Student: How can a binder grip a site where aromatic rings, prolines and small alanines lie beside acidic side chains that prefer water? The target is a TaqI-like C-terminal specificity domain-containing protein from Halolamina pelagica.

Target sequence: MFVVDEDEVAPQLEDWTYPTTSGKQLRINDGPDSGQVFISAYNEDGNLPPEDELGAFGDWAELNRDRLEDRSCVKKHGKRWYAWHENPPMEDILQPKLVCKDITESPHFWRDDTGEVVPRHSVYYLIPEESVEMKELQEYLNGPDATAWLEANCQRAANGFLRMQSTVLKQLPVPQEFGESHQAKLTEL

Starting minibinder, 63 residues: MSREQYDLNMYLGLRSALERGERDGSLSDEQLERTREIMREYEKRRPGISKSADLYDEDRRRR

The two are predicted to dock like this:
């Protein structure tokens, strides 16, 4: 994966980037935007353009071709040399959503209201129904009841940090006004 | 889920937290007290919830 500071991106590559975050970059008093971008050929509906339609991404990718071709998904599975290991669910990812770390000292949920931030490895995302007030859902999830429940029911890693596992998150009681959320974690970012 | 089922599910999970945290020291004194306070609010709003939780645990053990 090619993650760079936003201010290091050549202007011609700007259309081939997505804001991104990781578990390490999430800070309680900040929004989920890390100031870094993810350079990717995948478009917003999750399609991968043919090589002759890559534009400025193609020029950049060629300079990095050895790194990209060395990945196991290319070598083992014959995927296009600029493809990700798994086709990203960009239509899901690029929606308003909540995110949390997969391993953390204490539970906390961040809100991506615009749907612009691509969560990387070590970040879960929760996509509520469109009618849900996301600020209110975030307030519930960060509130005392949900926090205490998660601390009780999540398993702990060897260092004592909580493992925010999908199977446990799906069991967290949620008031009816917030509906059900689609929960996922990317395995190959 | 119904409001009654939501309350029961939260209460069961919080009680589990309290019991485990007291037994193995995995929760701080502040976390334990916050958990007790929350449980007391559920008990106040839902009299009998502790008995409902006991019945739920007994039924689960028999399965």
């Amino acid at each position: 994966m090619f993650v760079v500071d936003e201010d290091e991106v050549a202007p011609q590559l700007e259309d081939w980037t997505y804001p991104t975050t990781s578990g390490k970059q999430l800070r309680i008093n900040d929004g989920p935007d890390s100031g870094q971008v993810f350079i990717s050929a995948y478009n917003e509906d999750g399609n991968l353009p043919p090589e002759d339609e890559l534009g400025a991404f193609g020029d950049w990718a060629e300079l990095n071709r050895d790194r990209l071709e060395d990945r196991s998904c290319v070598k083992k599975h014959g995927k296009r040399w600029y493809a990700w290991h798994e086709n990203p669910p960009m239509e899901d990812i690029l929606q308003p959503k909540l995110v949390c770390k997969d391993i953390t000292e204490s539970p906390h949920f961040w809100r991506d209201d615009t749907g612009e931030v691509v969560p990387r490895h070590s970040v879960y995302y929760l996509i509520p129904e469109e009618s849900v007030e996301m600020k209110e859902l975030q307030e519930y999830l960060n509130g005392p009841d949900a926090t205490a429940w998660l601390e009780a029911n999540c398993q702990r890693a060897a260092n004592g940090f909580l493992r925010m596992q999908s199977t446990v998150l799906k069991q967290l009681p949620v008031p009816q006004e917030f509906g059900e959320s689609h929960q996922a974690k990317l395995t190959e970012l | 889920m119904s409001r009654e089922q939501y309350d029961l599910n939260m209460y069961l999970g919080l009680r589990s937290a309290l019991e485990r945290g007291e037994r193995d020291g995995s929760l701080s004194d502040e976390q334990l007290e916050r958990t007790r306070e929350i449980m007391r609010e559920y008990e106040k709003r839902r009299p009998g919830i502790s008995k409902s939780a006991d019945l739920y645990d007994e039924d689960r053990r028999r399965r």

Tutor: It has to cover nonpolar surface without stranding the charges. Every structure and binding effect here is a computed, presumably sensible guess, and none is measured.

Student: The first round is Met10Gln + Leu27Met. The binder's Met10, in helix 1, rests on target Trp149 and Pro173, while Leu27, in a loop, grazes Glu151 and Arg156.

Tutor: Binding is predicted to weaken sharply, with no reliable placement of the binder. A polar amide may suit those rings poorly, though the loop edit could contribute.

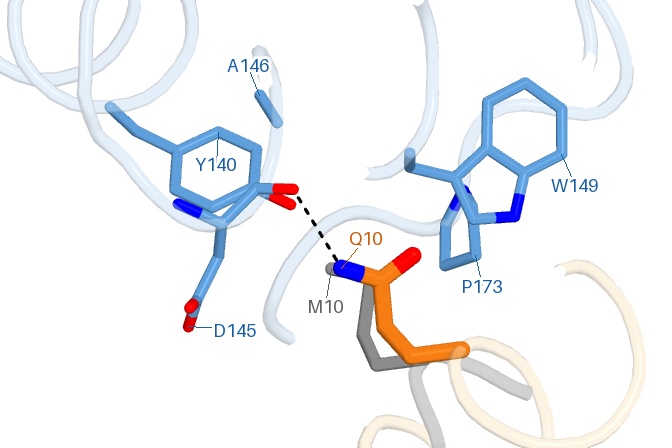
Met10Gln near target Trp149 and Pro173, with the old side chain gray, the new one orange and target residues blue. Throughout, dashed lines are the polar contacts of just the one model drawn; the discussion ignores those that don't recur across predictions.

Student: What about Ala17Phe + Arg20Thr? In helix 1, Ala17 touches target Ala152, and Arg20 hydrogen-bonds to that residue's backbone.

Tutor: The pair is predicted to weaken binding, and the pose becomes uncertain. Phenylalanine may crowd Ala152, or threonine may fall short of its backbone.

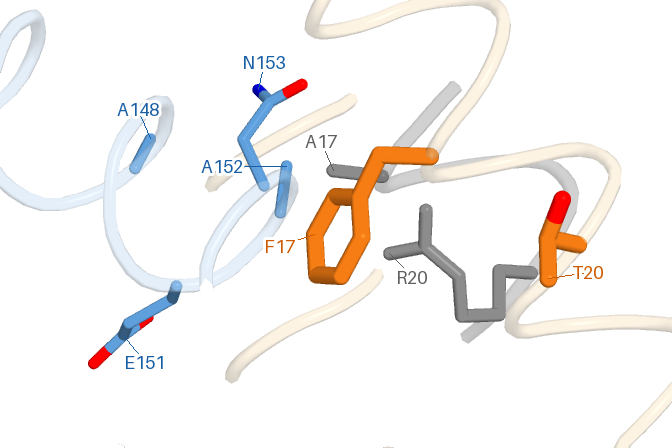
Ala17Phe + Arg20Thr beside target Ala152 and Asn153.

Student: And Ile38His + Glu41Met, in helix 2? Ile38 lies against target Pro144 and Asp145; Glu41 has no steady partner.

Tutor: This is predicted to strengthen binding greatly and becomes the baseline. His38 meets target Ala148, which binder Leu14 leaves, and Met41 brushes Asp145. Binder Arg34 also nears the like-charged target Arg156. Adding a polar ring and removing a negative charge near Asp145 could each help.

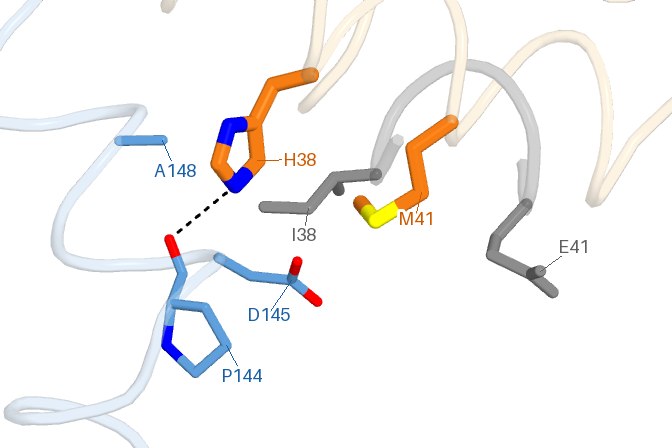
Ile38His + Glu41Met near target Pro144, Asp145 and Ala148.

Student: Next is Gly13Arg + Leu27Phe. Gly13's backbone hydrogen-bonds to target Asn153, and Leu27 skims Glu151, Ala152 and Arg156.

Tutor: Predicted binding weakens greatly, leaving no trustworthy pose. Glycine may allow a close approach that arginine blocks, but the phenylalanine could also interfere.

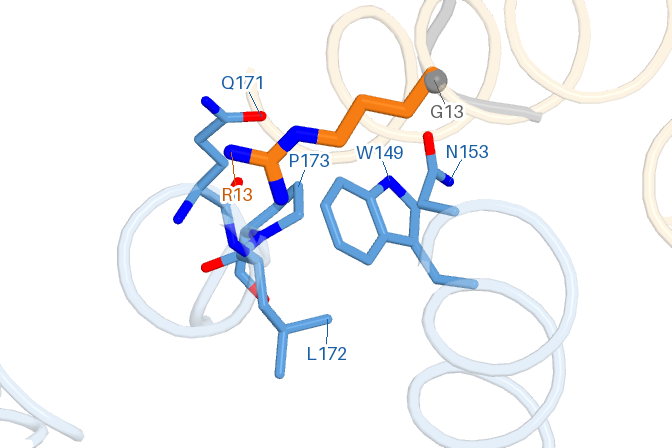
Gly13Arg laid onto the earlier pose, near target Trp149 and Asn153.

Student: How does Met1Phe + Leu14Ala + His38Met fare? Met1 grazes target Val174 and Gln176, Leu14 touches Trp149, and His38 touches Ala148.

Tutor: Much weaker binding is predicted, with the placement unresolved. Shrinking Leu14 might uncover the tryptophan, although any of the edits could be responsible.

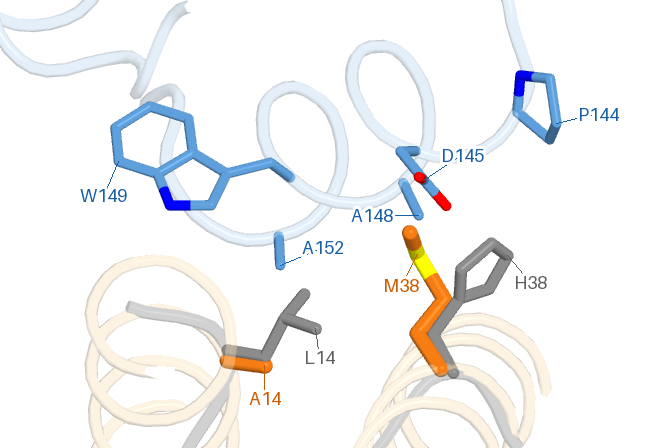
Leu14Ala + His38Met laid onto the earlier pose, near target Ala148 and Trp149.

Student: Consider Asn9His + Met10Leu + Arg34Gln. Asn9 touches target Pro173, Met10 spans Asp145, Trp149 and Pro173, and Arg34 forms a salt bridge with Glu151.

Tutor: These are predicted to weaken binding severely, and no dependable pose emerges. Glutamine cannot keep the charge pairing, and leucine may fit differently from flexible methionine.

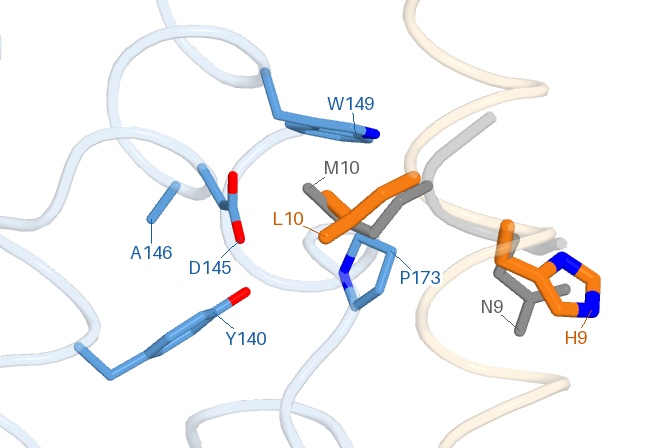
Asn9His + Met10Leu near target Trp149 and Pro173.

Student: What of Met10Gln + Arg20Ala + Arg45Gln? Met10 has those same partners, Arg20 brushes target Ala152 and Asn153, and Arg45, in helix 2, pairs with Asp145.

Tutor: The prediction is far weaker binding, without a settled pose. Both rounds containing Gln10 fare badly, which suggests a nonpolar preference there without isolating it.

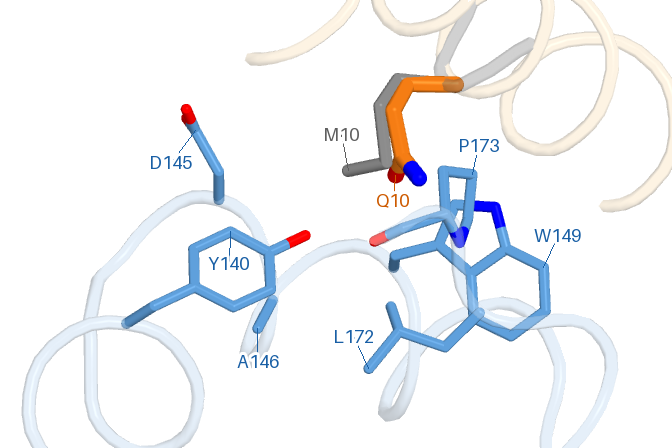
Met10Gln laid onto the earlier pose, near target Asp145, Trp149 and Pro173.

Student: Then Asn9Met + Arg15Gln + Arg45Lys? Asn9 contacts target Pro173, Arg15 has no lasting contact, and Arg45 has its salt bridge to Asp145.

Tutor: Together they are predicted to strengthen binding, and all enter the baseline. Met9 stays on Pro173, while Gln15 and Lys45 have no steady target partners. Methionine may match the nonpolar proline ring better, and that salt bridge appears dispensable.

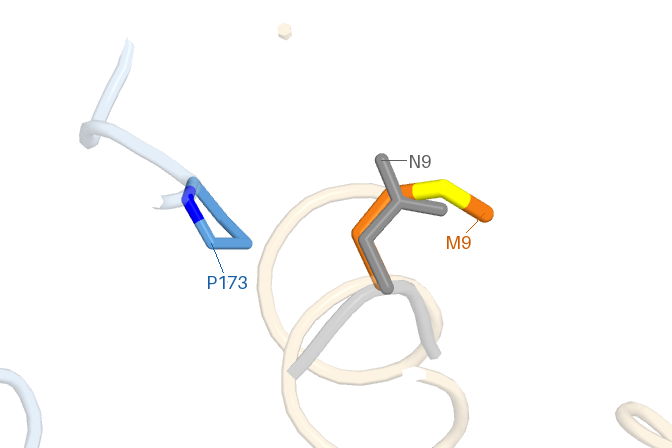
Asn9Met beside target Pro173.

Student: What happens with Ala17Gly + Gln31Thr? Ala17 sits on target Ala152, and Gln31, in helix 2, just reaches Arg156.

Tutor: Modelled binding strengthens, making this the baseline. Gly17 only brushes Ala152 and Asn153, and Thr31 settles against target Glu151. Binder Tyr6 gains a hydrogen bond to Asp145, Leu14 gains contact with Ala148 and Trp149, and Arg20 loses a hydrogen bond to Asn153. The smaller residues may let the helices seat more closely.

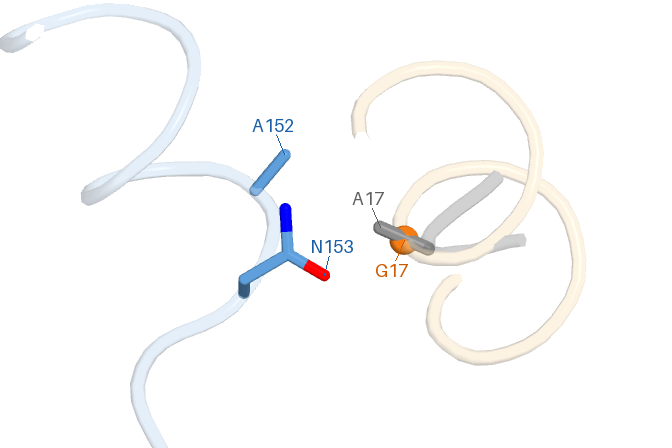
Ala17Gly opposite target Ala152 and Asn153.

Student: And Met10Ile + Arg20Glu? Met10 covers target Asp145, Trp149 and Pro173, while Arg20 bonds to the Ala152 backbone.

Tutor: Predicted binding is essentially unchanged, so the baseline stays. Ile10 keeps Trp149 and Pro173, and Glu20 loses steady contact. Binder Tyr6 now leans on Asp145, while Leu14 leaves Trp149. Isoleucine seems an adequate nonpolar substitute, and the Arg20 bond looks optional.

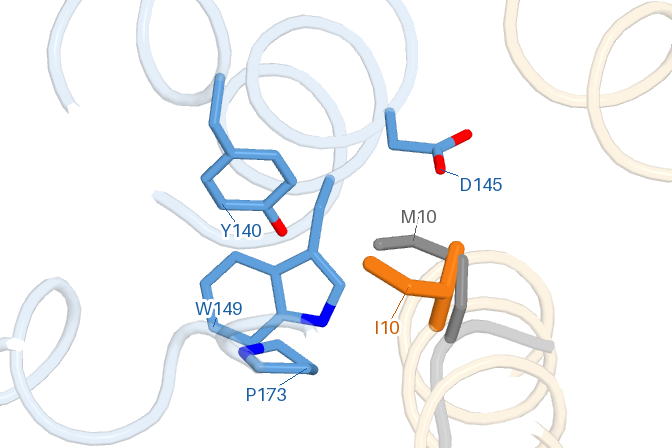
Met10Ile near target Trp149 and Pro173.

Student: How about Met9Ile + Met10Phe + Leu14Phe? On the target, Met9 touches Pro173, Met10 touches Asp145, Trp149 and Pro173, and Leu14 touches Ala148 and Trp149.

Tutor: Binding is expected to weaken greatly, and the pose is unreliable. All the replacements are nonpolar, so shape probably matters: the added rings may overfill the space.

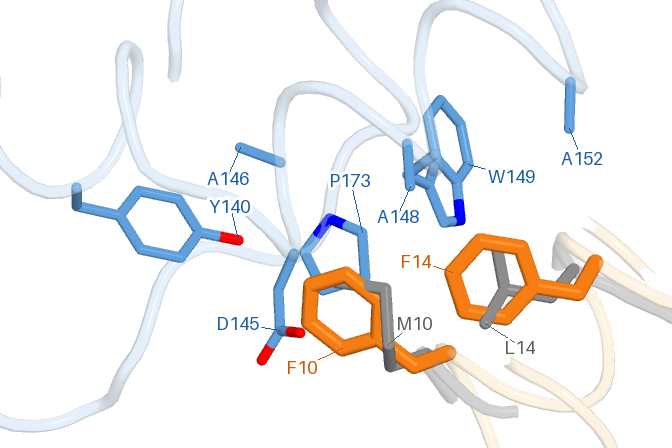
Met10Phe + Leu14Phe near target Ala148, Trp149 and Pro173.

Student: Take Leu14Arg + Tyr42Phe. Leu14 covers target Ala148 and Trp149; Tyr42, in helix 2, lies against Asp145 and hydrogen-bonds to it.

Tutor: A large weakening is predicted, with no clear placement. Putting charge on a nonpolar patch and removing the hydroxyl that serves Asp145 are both plausible causes.

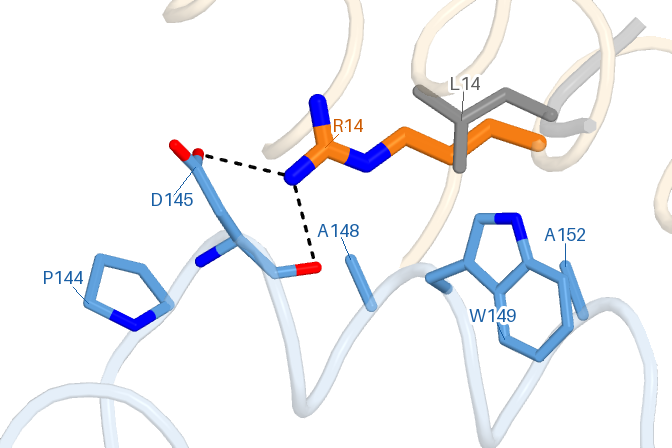
Leu14Arg near target Ala148 and Trp149.

Student: What does Met1Ser + Gly17Tyr do? Met1 lightly contacts target Val174 and Gln176, and Gly17 skims Ala152 and Asn153.

Tutor: It is predicted to weaken binding sharply, leaving the pose in doubt. Tyrosine may be too large for the gap.

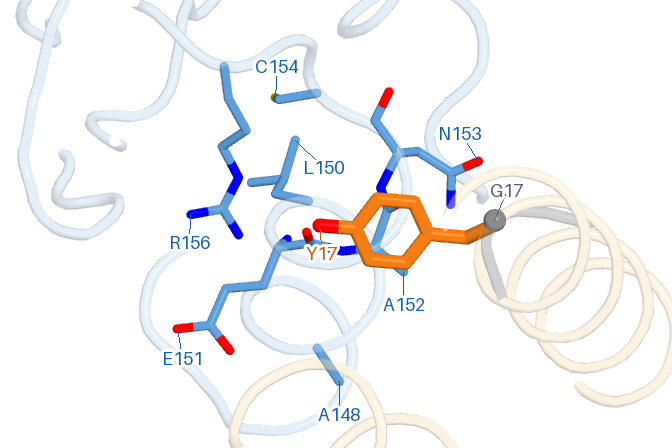
Gly17Tyr laid onto the earlier pose, near target Ala152 and Asn153.

Student: And Arg3His + Gly17Tyr? Arg3 has no stable target contact, and Gly17 again borders Ala152 and Asn153.

Tutor: Computed binding is again far weaker, with no firm pose. Since the accompanying edits in both rounds alter residues with little target contact, the shared tyrosine is the likely cause.

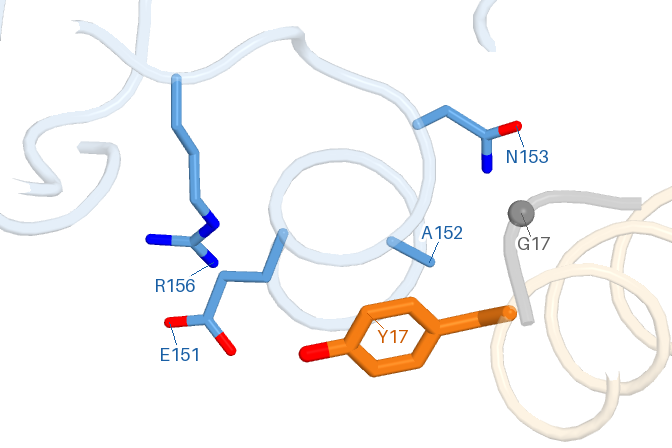
Gly17Tyr near target Glu151, Ala152 and Asn153.

Student: What about Tyr6Met + Leu14Val? Tyr6, in helix 1, hydrogen-bonds to target Tyr140 and Asp145 and nestles against Tyr140, Pro173, Val174 and Pro175. Leu14 covers Ala148 and Trp149.

Tutor: This is predicted to weaken binding greatly. Met6 retains only the prolines, and Val14 only Trp149. Binder Thr31 leaves Glu151 and Tyr42 loses its Asp145 hydrogen bond, although Met10 gains Leu172 and His38 gains Asp145. Reduced coverage and lost hydrogen bonds probably both count.

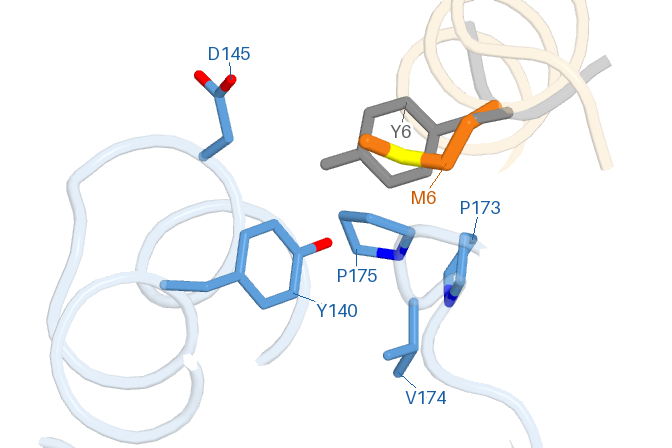
Tyr6Met near target Tyr140, Asp145, Pro173 and Pro175.

Student: How does Gly17Asn + Arg34Gln + Thr35Val fare? Gly17 grazes target Ala152 and Asn153, Arg34 pairs with Glu151, and Thr35 brushes Ala152.

Tutor: Predicted binding weakens severely, and the placement is uncertain. Crowding at position 17 or loss of the salt bridge could explain it, but there are no reliable contacts to decide.

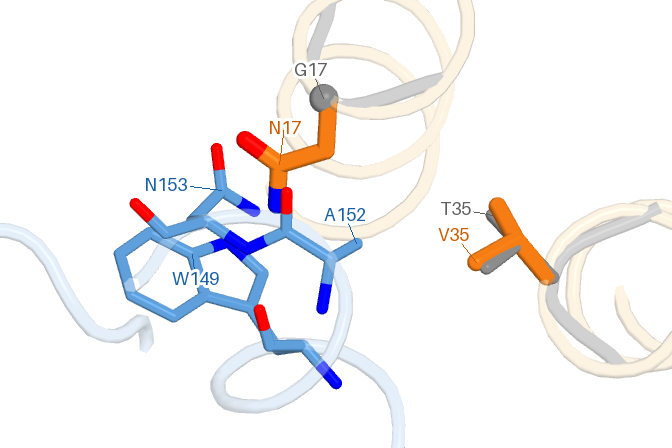
Gly17Asn + Thr35Val laid onto the earlier pose, near target Trp149, Ala152 and Asn153.

Student: Which design comes out best overall?

Tutor: The one carrying Asn9Met + Arg15Gln + Ala17Gly + Gln31Thr + Ile38His + Glu41Met + Arg45Lys, which is predicted to bind far more strongly than the start.

Its sequence: MSREQYDLMMYLGLQSGLERGERDGSLSDETLERTREHMRMYEKKRPGISKSADLYDEDRRRR

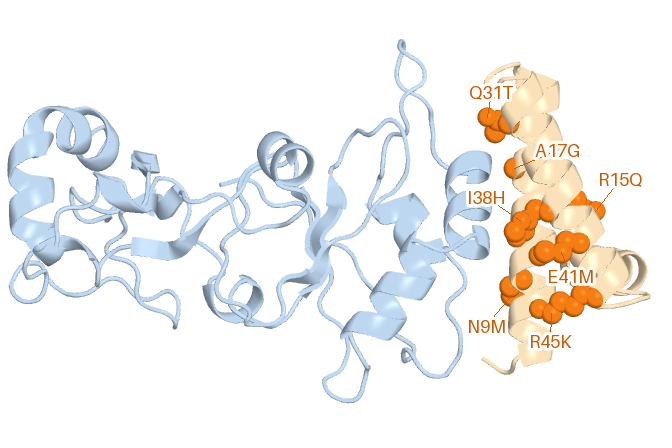
The final complex, with the target pale blue, the binder pale orange and side chains that differ from the start as orange spheres.

Student: So what does this target want from a binder?

Tutor: Edits always come in groups here, so preferences at single positions are inferences. On binder helix 1, the predictions favor Tyr6, whose ring covers the target's Pro173 to Pro175 stretch while it hydrogen-bonds to Tyr140 and Asp145. They favor medium-sized nonpolar residues over target Pro173, Trp149 and Ala148: methionine at 9, methionine or isoleucine at 10, and leucine at 14. Glycines at 13 and 17 suit the close approach to Ala152 and Asn153.

On helix 2, they favor polar partners for the target's acids: His38 and Tyr42 hydrogen-bond to Asp145 in the final model, while Thr31 touches Glu151 and Arg34 pairs with its charge. The binder's arginines at 20 and 45 seem replaceable. The predictions argue against bulk at 13 or 17, polar or aromatic replacements at 10 and 14, shrinking Leu14, and giving up the polar contacts of Tyr6, Arg34 or Tyr42.